Client: The target is the type 1 pili tip component from Gammaproteobacteria, possibly just one domain of it. Its sequence is: MNIKQLITQWDSMPKMDAEGVEVCFKISRQNMASIEAISELYPGLSTETVISQLLATALSSYQEALPYVPGEKVVAEDELGDPIFEDVGLTPRYLELVRKHAQL
The binder is a nanobody, numbered straight along its chain. The starting design, our first baseline, is: DVQLVESGGGLVQAGGSLRVSCAASGRSISDYSVGWFRQAPGKEREFVAAILRIDDSTYYADSVKGRFTISRDSAKNTVYLQMNSLKPEDTAVYYCAANETTRPEGLVYPLVYDYWGQGTQVTVSS

Computed backbone of the complex, before any changes:
């Protein structure tokens, strides 16, 4: 999900609760002002929900931005018979690490 | 969240055909790239075929290309895997999986997929 899709979701379903791990950290004054403004634009959204959903969107964007690094092994072919090579970049390792830490 | 249920598995003779289905509920299957994976006893789960969400382009593992066809029927909220010229080596539990990715090279990795069905057994007798 990207930011545009998230904004569309907020326009149509503003009441979402976050579930998960409690964390404590500092947010810059400018970022907090932006979060508060979003909460005022969408009154059904708490600042916690805004932070949680923006973070989820940013992490999704990070994953989608990881470069594809084609290796030598063919792992699939498209309809035309053109090969799809194994990704030897960071994506497979990142996904493995996410799964490892989600099992806490 | 989308829920996925596979069906259509069974016992078939070598050279035969079988169609397995992946029915979605909760959300439209058209919102997702859908992959089929299979796992034989003692082996790792392997990529079989996938259909990309944006343009319905299709991708196949070398071992099934020319024999298997993946398709989407948005009206029935279902993705199909048509399996022809079946071999004993095709014996496995077949899983469907879904994710919003638009990257074709990601479709081969089980870890890309957020939602999985329970699997359907396909057994090909010699």
Nothing here has been tested at the bench: the structures, and every effect on binding, come from a model's predictions.

Client: The first mutant is Y59K. Y59 is in CDR2 and packs against target residues D78 and I84. Does the edit weaken or strengthen the binder's association with the target?

Consultant: It weakens it, by a large margin in the prediction. The model finds no reliable placement for K59, so there are no new contacts to describe. A likely reason is that lysine has no aromatic ring to lay against I84, and its charge near D78 doesn't make up for that. Y59 stays.

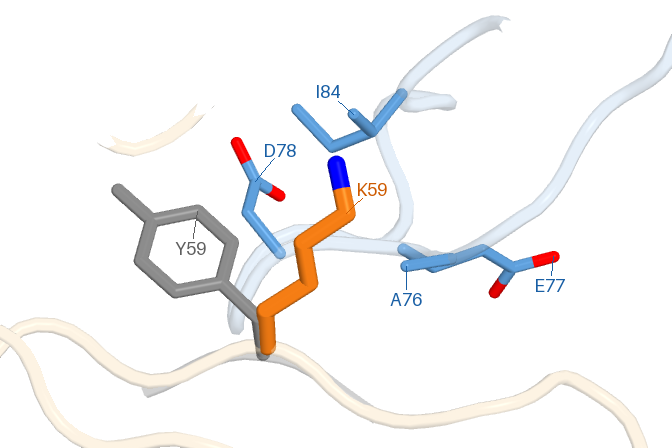
Y59K laid onto the earlier design's pose, with the old side chain in gray, the new one in orange and target residues A76, E77, D78 and I84 in blue. Throughout, dashed lines are the polar contacts of just the one model drawn; the text follows the consensus of the predictions, so the two can differ.

Client: Next is R103E, in CDR3. The R103 side chain hydrogen-bonds to the target's backbone at E64 and L66. Does this mutant hold on to the target more tightly?

Consultant: Seemingly not; its grip is predicted to loosen. E103 has no dependable position in the model. The edit swaps a positive charge for a negative one close to the target's own E64, so repulsion is a plausible cause. The baseline keeps R103.

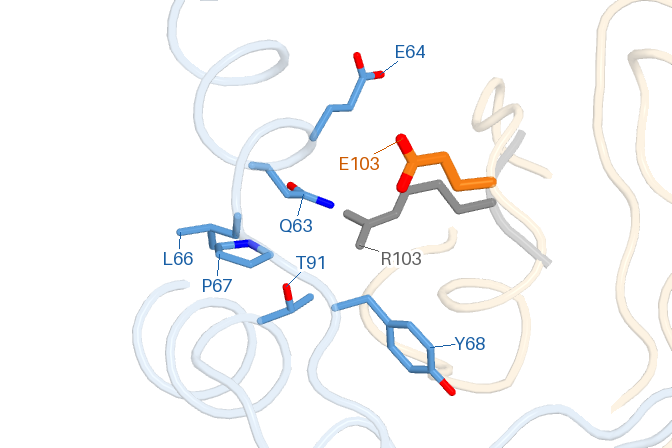
R103E beside target residues Q63, E64, L66, P67, Y68 and T91.

Client: Now L111G, further along CDR3. L111 packs on target residues L95, E96 and R99. Tighter or looser binding after the edit?

Consultant: Tighter, according to the model. G111 itself makes only slight contact with Q63 and L95, but Y109 of the binder now packs on L95 as well. Perhaps losing the leucine's bulk lets Y109 use that surface. G111 is carried forward in the new baseline.

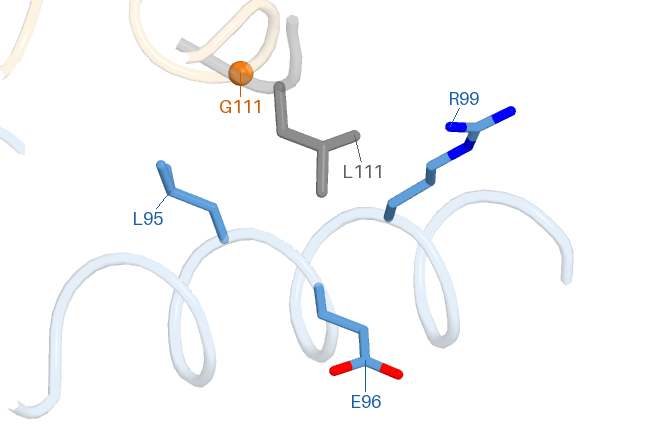
L111G near target residues L95, E96 and R99.

Client: V108Y, then. V108 is also in CDR3 and packs on the target's V75. Is this edit likely to hurt the interaction?

Consultant: Yes, it likely hurts it, and the predicted loss is large. The model can't place Y108 with confidence. Tyrosine is much larger than valine, and the spot beside V75 may not have room for it. V108 stays in the baseline.

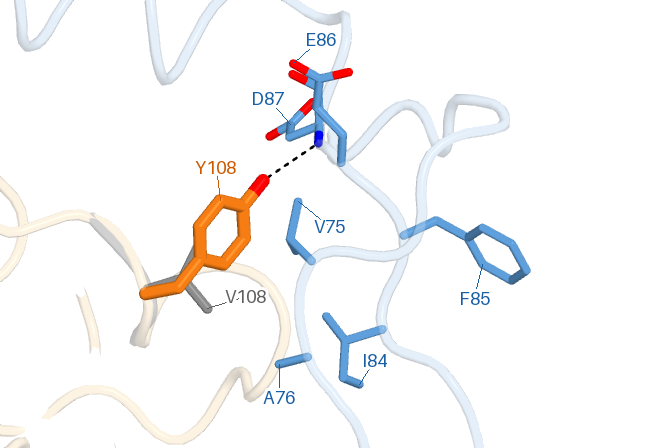
V108Y among target residues V75, A76, I84, F85, E86 and D87.

Client: Back to position 111 with G111S. The glycine there only grazes target residues Q63 and L95. Does a serine strengthen how the binder holds onto the target?

Consultant: No, binding gets much weaker in the prediction. S111 has no trustworthy pose, so contacts can't explain the size of the drop. One possibility is that the loop relies on glycine's freedom of backbone shape, which any side chain reduces. G111 remains.

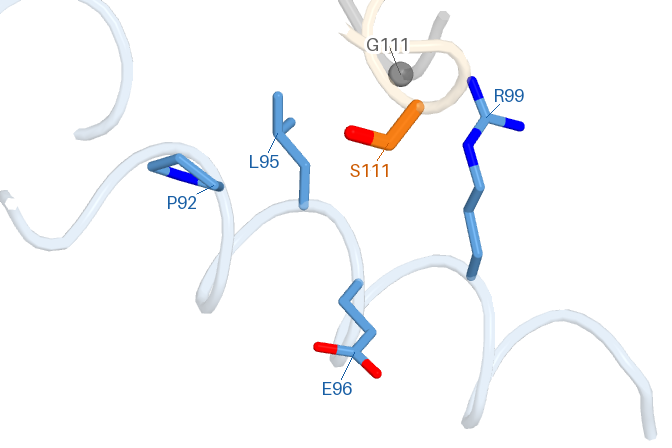
G111S near target residues P92, L95, E96 and R99.

Client: G106K is the next mutant. G106, in CDR3, has no steady contact with the target. Is the binder improved by this edit?

Consultant: It appears so, and by a large predicted margin. The K106 side chain hydrogen-bonds to the backbone of Q63 and to T91, and packs on E64. The backbone of T102, nearby in the loop, also gains a hydrogen bond to E64. Lysine's positive charge probably suits a surface that includes the acidic E64. K106 joins G111 in the baseline.

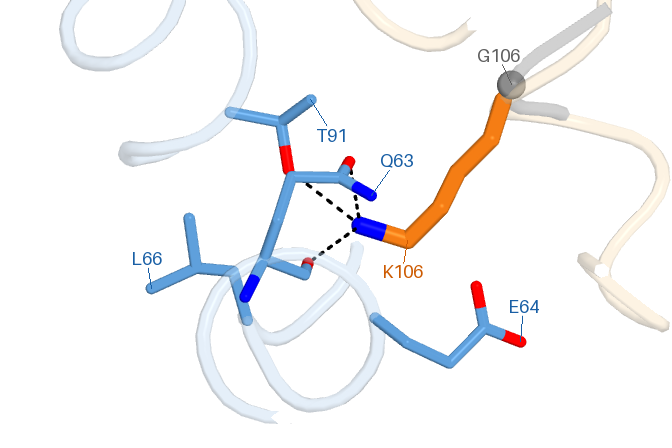
G106K beside target residues Q63, E64, L66 and T91.

Client: What about K106I? As you say, K106 now bonds to Q63's backbone and to T91, and packs on E64. Does isoleucine weaken or strengthen the association?

Consultant: It weakens it, the model predicts. I106 packs on T91 but loses the rest. R103 shifts, giving up its bond to E64's backbone for one to Q63's backbone and a salt bridge with D87, and T102 still bonds to E64. Those changes don't seem to compensate for a side chain with neither charge nor hydrogen bonds. K106 stays.

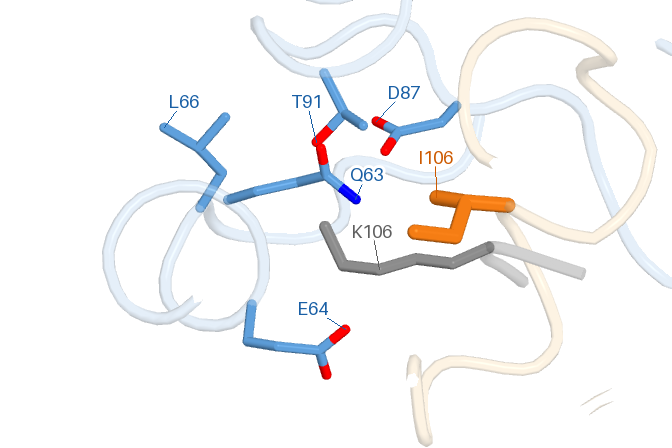
K106I among target residues Q63, E64, L66, D87 and T91.

Client: Y109V next. In the baseline, the CDR3 residue Y109 hydrogen-bonds to the backbone of target D87 and packs on D87, P92 and L95. Does the mutant hold on more tightly?

Consultant: Seemingly not; the predicted grip loosens. V109 makes only light contact with L95. K106 trades its bond to T91 for one to E64's backbone, and binder E105 ends up near D87, where like charges should repel. Valine has neither the ring nor the hydroxyl of tyrosine, which probably accounts for much of the loss. The baseline keeps Y109.

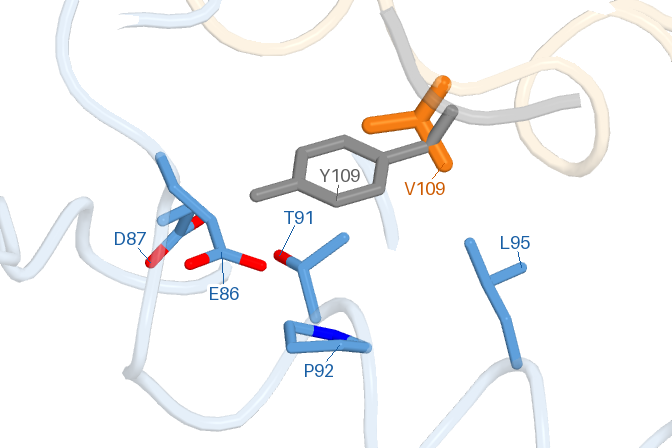
Y109V near target residues E86, D87, T91, P92 and L95.

Client: Now three CDR3 edits together: T102Y/R103N/K106R. T102's backbone bonds to E64; R103 bonds to the backbone of E64 and L66 and packs on E64; K106 has the contacts we've covered. Tighter or looser?

Consultant: Looser, by the model's estimate. Y102 and N103 have no steady contact with the target. R106 still bonds to Q63's backbone and packs on Q63 and E64, but no longer reaches T91, and T101 loses its hydrogen bond to E64. Asparagine lacks arginine's charge, which may contribute, but the three edits can't be separated. None is kept.

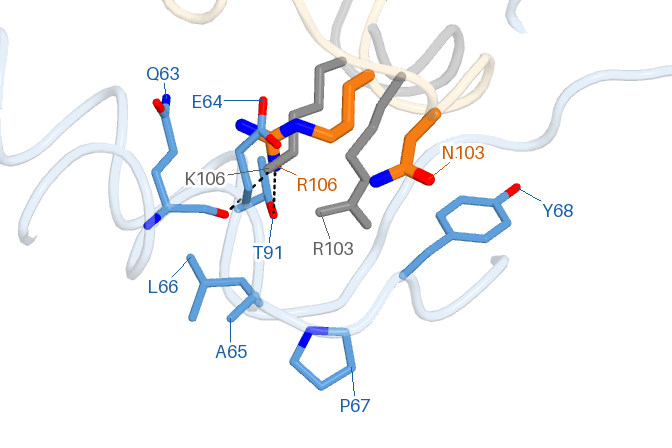
K106R and R103N beside target residues Q63, E64, A65, L66, P67, Y68 and T91.

Client: T58N is in CDR2. T58 pairs backbone to backbone with target E79, and its side chain also hydrogen-bonds to E79. Is this edit likely to hurt the interaction?

Consultant: No, the interaction is predicted to stay about the same. The backbone pairing remains, and N58's backbone makes a further bond to E79 in place of the side chain's. Elsewhere, binder E100 packs on target Q5. Asparagine is small and polar like threonine, which probably explains the small effect. T58 stays, since nothing is gained.

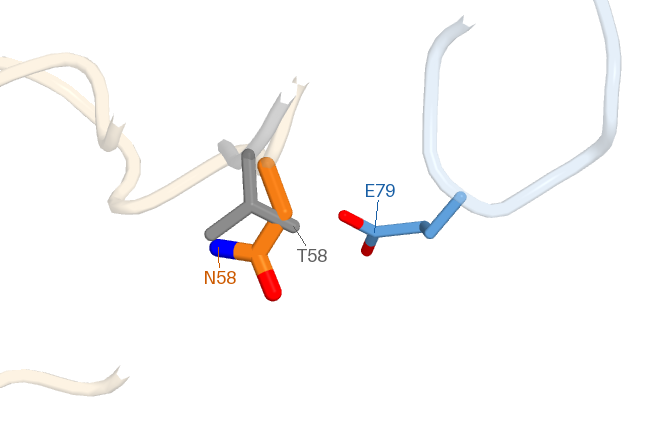
T58N facing target residue E79.

Client: T101Y, in CDR3. T101 hydrogen-bonds to the target's E64. Does tyrosine there strengthen the hold?

Consultant: No, binding becomes much weaker in the prediction, even though Y101 bonds to Q63 and packs on Q63 and E64. The T102 backbone bond to E64 disappears, and K106 stops packing on E64 while bonding to the backbone of E64 and L66. The contact list doesn't really account for so large a loss; the bulkier side chain may disturb the loop around it. T101 remains.

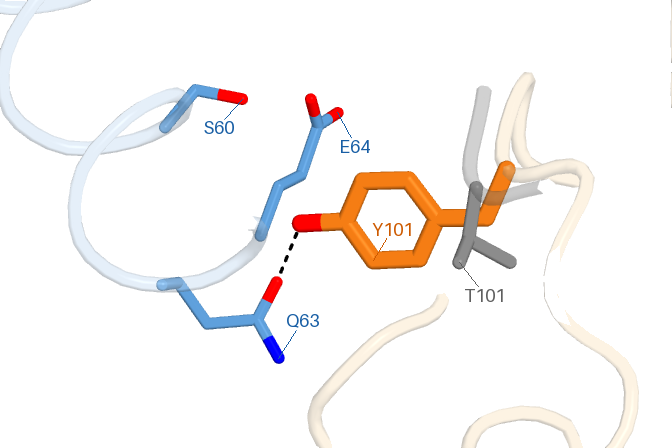
T101Y near target residues S60, Q63 and E64.

Client: Back to CDR2 with Y59H. The tyrosine packs on D78 and I84. Is the binder improved?

Consultant: It appears not; the model sees essentially no change. H59 packs on I84 but not D78, and binder E44 gains a salt bridge with target R99. Histidine is still aromatic, which may be why it is tolerated here when lysine isn't. The baseline keeps Y59.

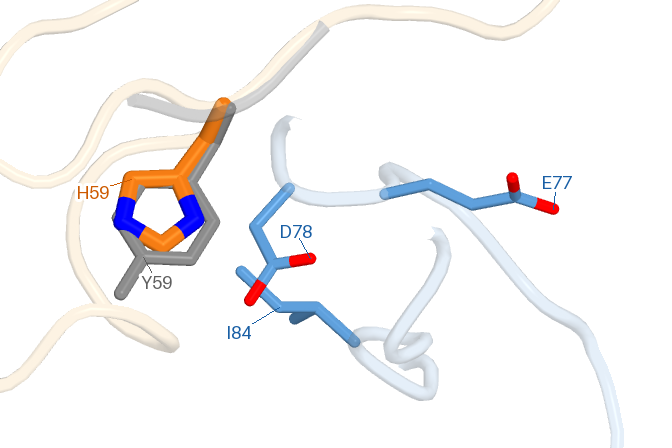
Y59H beside target residues E77, D78 and I84.

Client: Another triple: R27M/D31G/G111I. R27 and D31 are in CDR1; R27 just brushes target Q5, and D31 has no steady contact. G111, in CDR3, lightly touches L95. Does the set weaken or strengthen the association?

Consultant: It weakens it, with a large predicted drop. None of the three new residues has a reliable pose. Isoleucine puts a bulky side chain where the baseline has none, a plausible problem, but the model's result belongs to the whole set. All three edits are dropped.

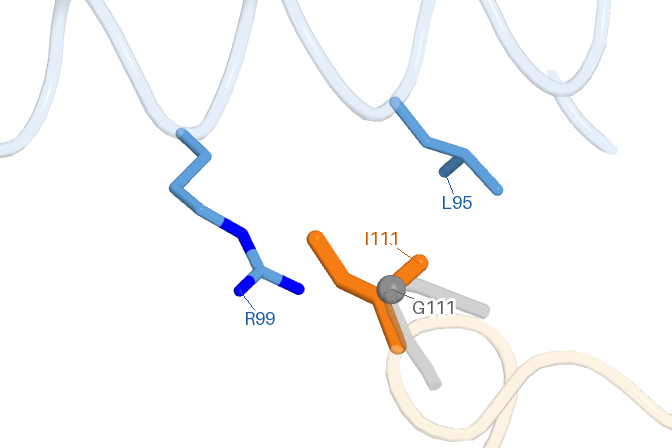
G111I near target residues L95 and R99.

Client: V112P, at the next position in CDR3. V112 makes slight contact with Q63 and L95. Does this mutant hold on more tightly?

Consultant: Seemingly not; the predicted grip loosens a great deal. Yet P112 packs more fully on those same two residues, so the contacts don't explain the loss. Proline stiffens the backbone, and the loop may not tolerate that here. V112 stays.

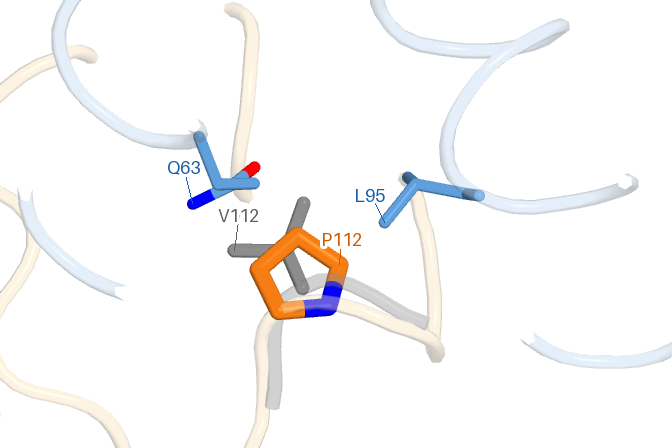
V112P beside target residues Q63 and L95.

Client: Consider Y59W/Y109F/G111N. Y59 packs on D78 and I84; Y109 bonds to D87's backbone and packs on D87, P92 and L95; G111 barely meets L95. Tighter or looser?

Consultant: Looser, the model suggests. W59 packs on E77, D78 and I84, N111 packs on L95, and T102 gains a bond to E64. F109 packs on D87, T91, P92 and L95 but loses the bond to D87's backbone, and R103 loses its bond to L66's backbone. Phenylalanine has no hydroxyl to make that bond, which may matter, though the edits came together. The baseline is unchanged.

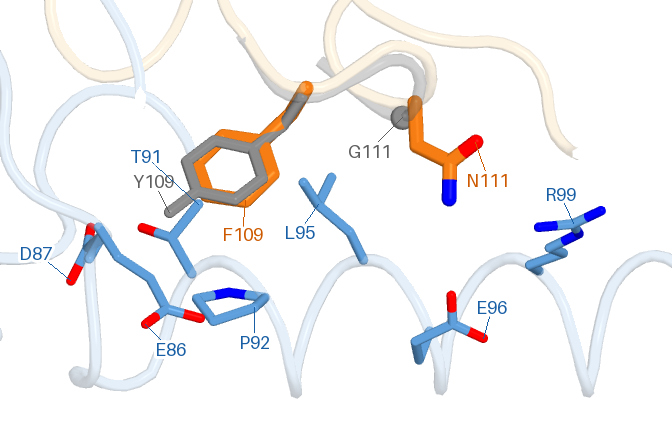
Y109F and G111N among target residues E86, D87, T91, P92, L95, E96 and R99.

Client: Next, T58K/E105Q/K106G. T58 bonds to E79 through backbone and side chain, E105 in CDR3 packs on target Y68, and K106 bonds to Q63's backbone and T91 and packs on E64. Is the combination likely to hurt?

Consultant: Yes, it likely does. K58 keeps the backbone pairing and adds packing and a salt bridge with E79, and Q105 still packs on Y68. But G106 has no steady contact, and T102's backbone bond to E64 goes too. Losing lysine's charge and reach at 106 is the likeliest culprit, though a three-part edit can't prove it. Nothing is carried forward.

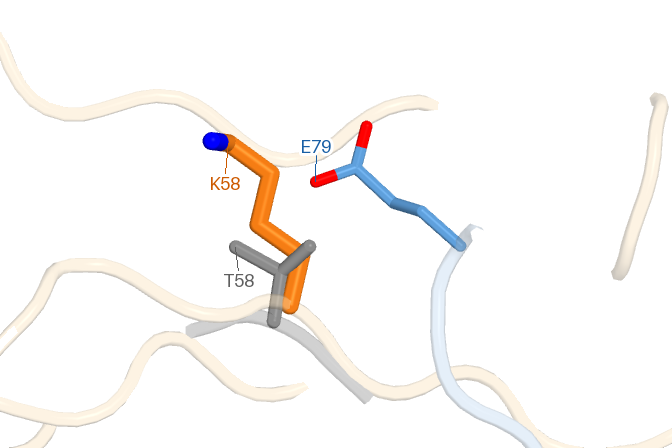
T58K facing target residue E79.

Client: Then E100N/E105V/V108E, all in CDR3. E100's side chain bonds to M1's backbone and to Q5, E105 packs on Y68, and V108 packs on V75. Does this strengthen the hold?

Consultant: No, it becomes much weaker in the prediction. The model places none of the three new side chains with confidence. E108 would put a charge against the greasy V75, a poor match, but how the loss divides among the three is unknown. The baseline keeps all three original residues.

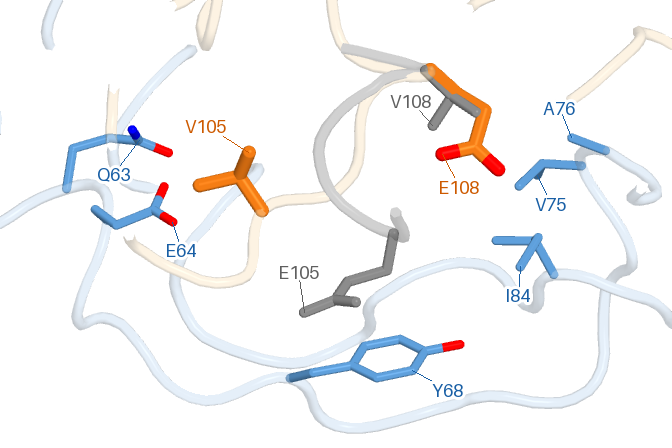
V108E and E105V laid onto the earlier design's pose, with target residues Q63, E64, Y68, V75, A76 and I84.

Client: One more set: D31E/Y59W/E100L. D31 in CDR1 has no steady contact, Y59 packs on D78 and I84, and E100 bonds to M1's backbone and Q5. Is the binder improved?

Consultant: It appears so, in the model's view. E31 now hydrogen-bonds to Q5. W59 packs on E77, D78 and I84. L100 gives up E100's bonds but packs on M1, N2 and Q5. R27 also packs on Q5, and K106 adds a bond to L66's backbone. The larger side chains at 59 and 100 probably cover more of the target, but the gain belongs to the trio. All three edits enter the baseline.

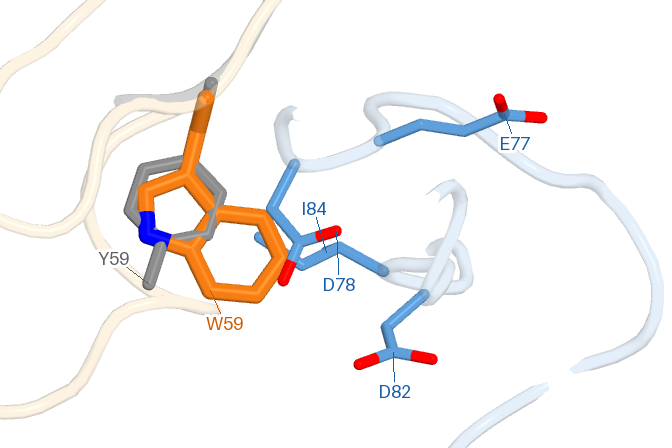
Y59W beside target residues E77, D78, D82 and I84.

Client: And E105D? E105 packs on the target's Y68. Does the edit weaken or strengthen the association?

Consultant: Neither, as far as the model can tell. D105 still packs on Y68, and binder P104 gains packing on I84, but D105 sits near D87, like charge to like. Aspartate is just a shorter version of the same acid, so a small effect is unsurprising. E105 stays.

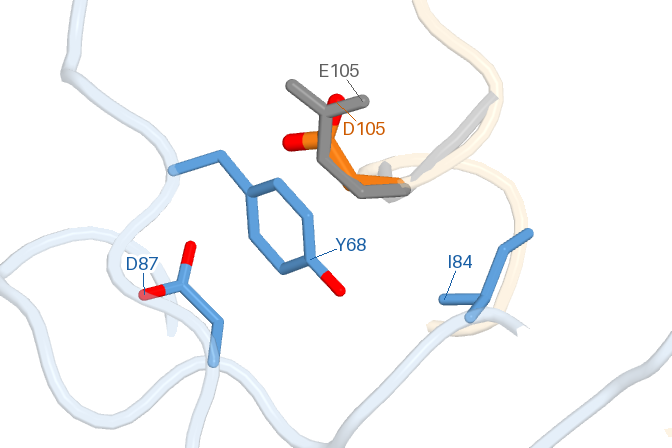
E105D near target residues Y68, I84 and D87.

Client: So which design is best overall?

Consultant: The baseline as it now stands, with D31E, Y59W, E100L, G106K and L111G. It is predicted to bind far better than the starting design, and its modelled interface is confident. Its sequence is: DVQLVESGGGLVQAGGSLRVSCAASGRSISEYSVGWFRQAPGKEREFVAAILRIDDSTWYADSVKGRFTISRDSAKNTVYLQMNSLKPEDTAVYYCAANLTTRPEKLVYPGVYDYWGQGTQVTVSS

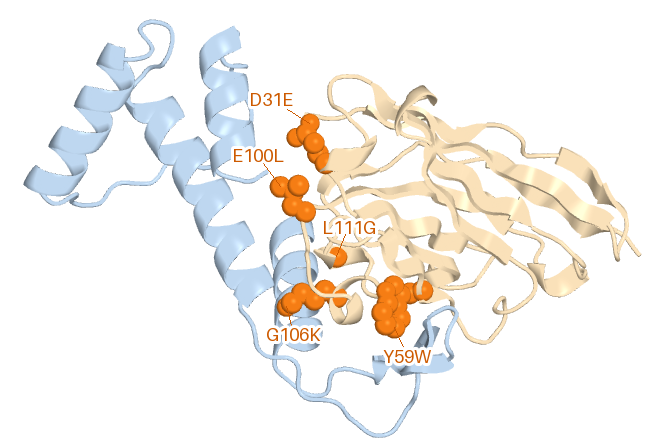
The whole final complex, with the target in pale blue, the binder in pale orange and the side chains that differ from the start as orange spheres.

Client: What does this target want from a binder, then?

Consultant: Mostly, the predictions favor positive charge near its acidic residues. At 106, lysine is the clearest example: it beats glycine by a wide margin and also beats isoleucine, while arginine was tried only within a losing set. At 103, arginine is favored over glutamate, beside E64.

Position 59 favors an aromatic side chain over D78 and I84. Tyrosine and histidine come out level and lysine far behind; tryptophan appears in one losing set and one winning set, so its own value is open. At 109, tyrosine is favored over valine, for its ring near L95 and its bond to D87's backbone. Phenylalanine was never tried alone.

Next to V75, position 108 favors a compact, greasy valine and does poorly with tyrosine. Position 111 favors glycine: leucine and serine both fare worse alone, and isoleucine and asparagine appear only in losing sets. Keep T101 and V112 as well, since tyrosine and proline there are costly in the model despite making contacts.

Some positions are more forgiving. T58 tolerates asparagine, and E105 tolerates aspartate. At the M1 and Q5 end, L100 and E31 look promising, but only as part of a trio with W59.

What to avoid, then, is negative charge at 103, bulk at 108 or 101, any side chain at 111, and proline at 112. And don't judge an edit by its contact count: several mutants here gain contacts and are still predicted to bind worse.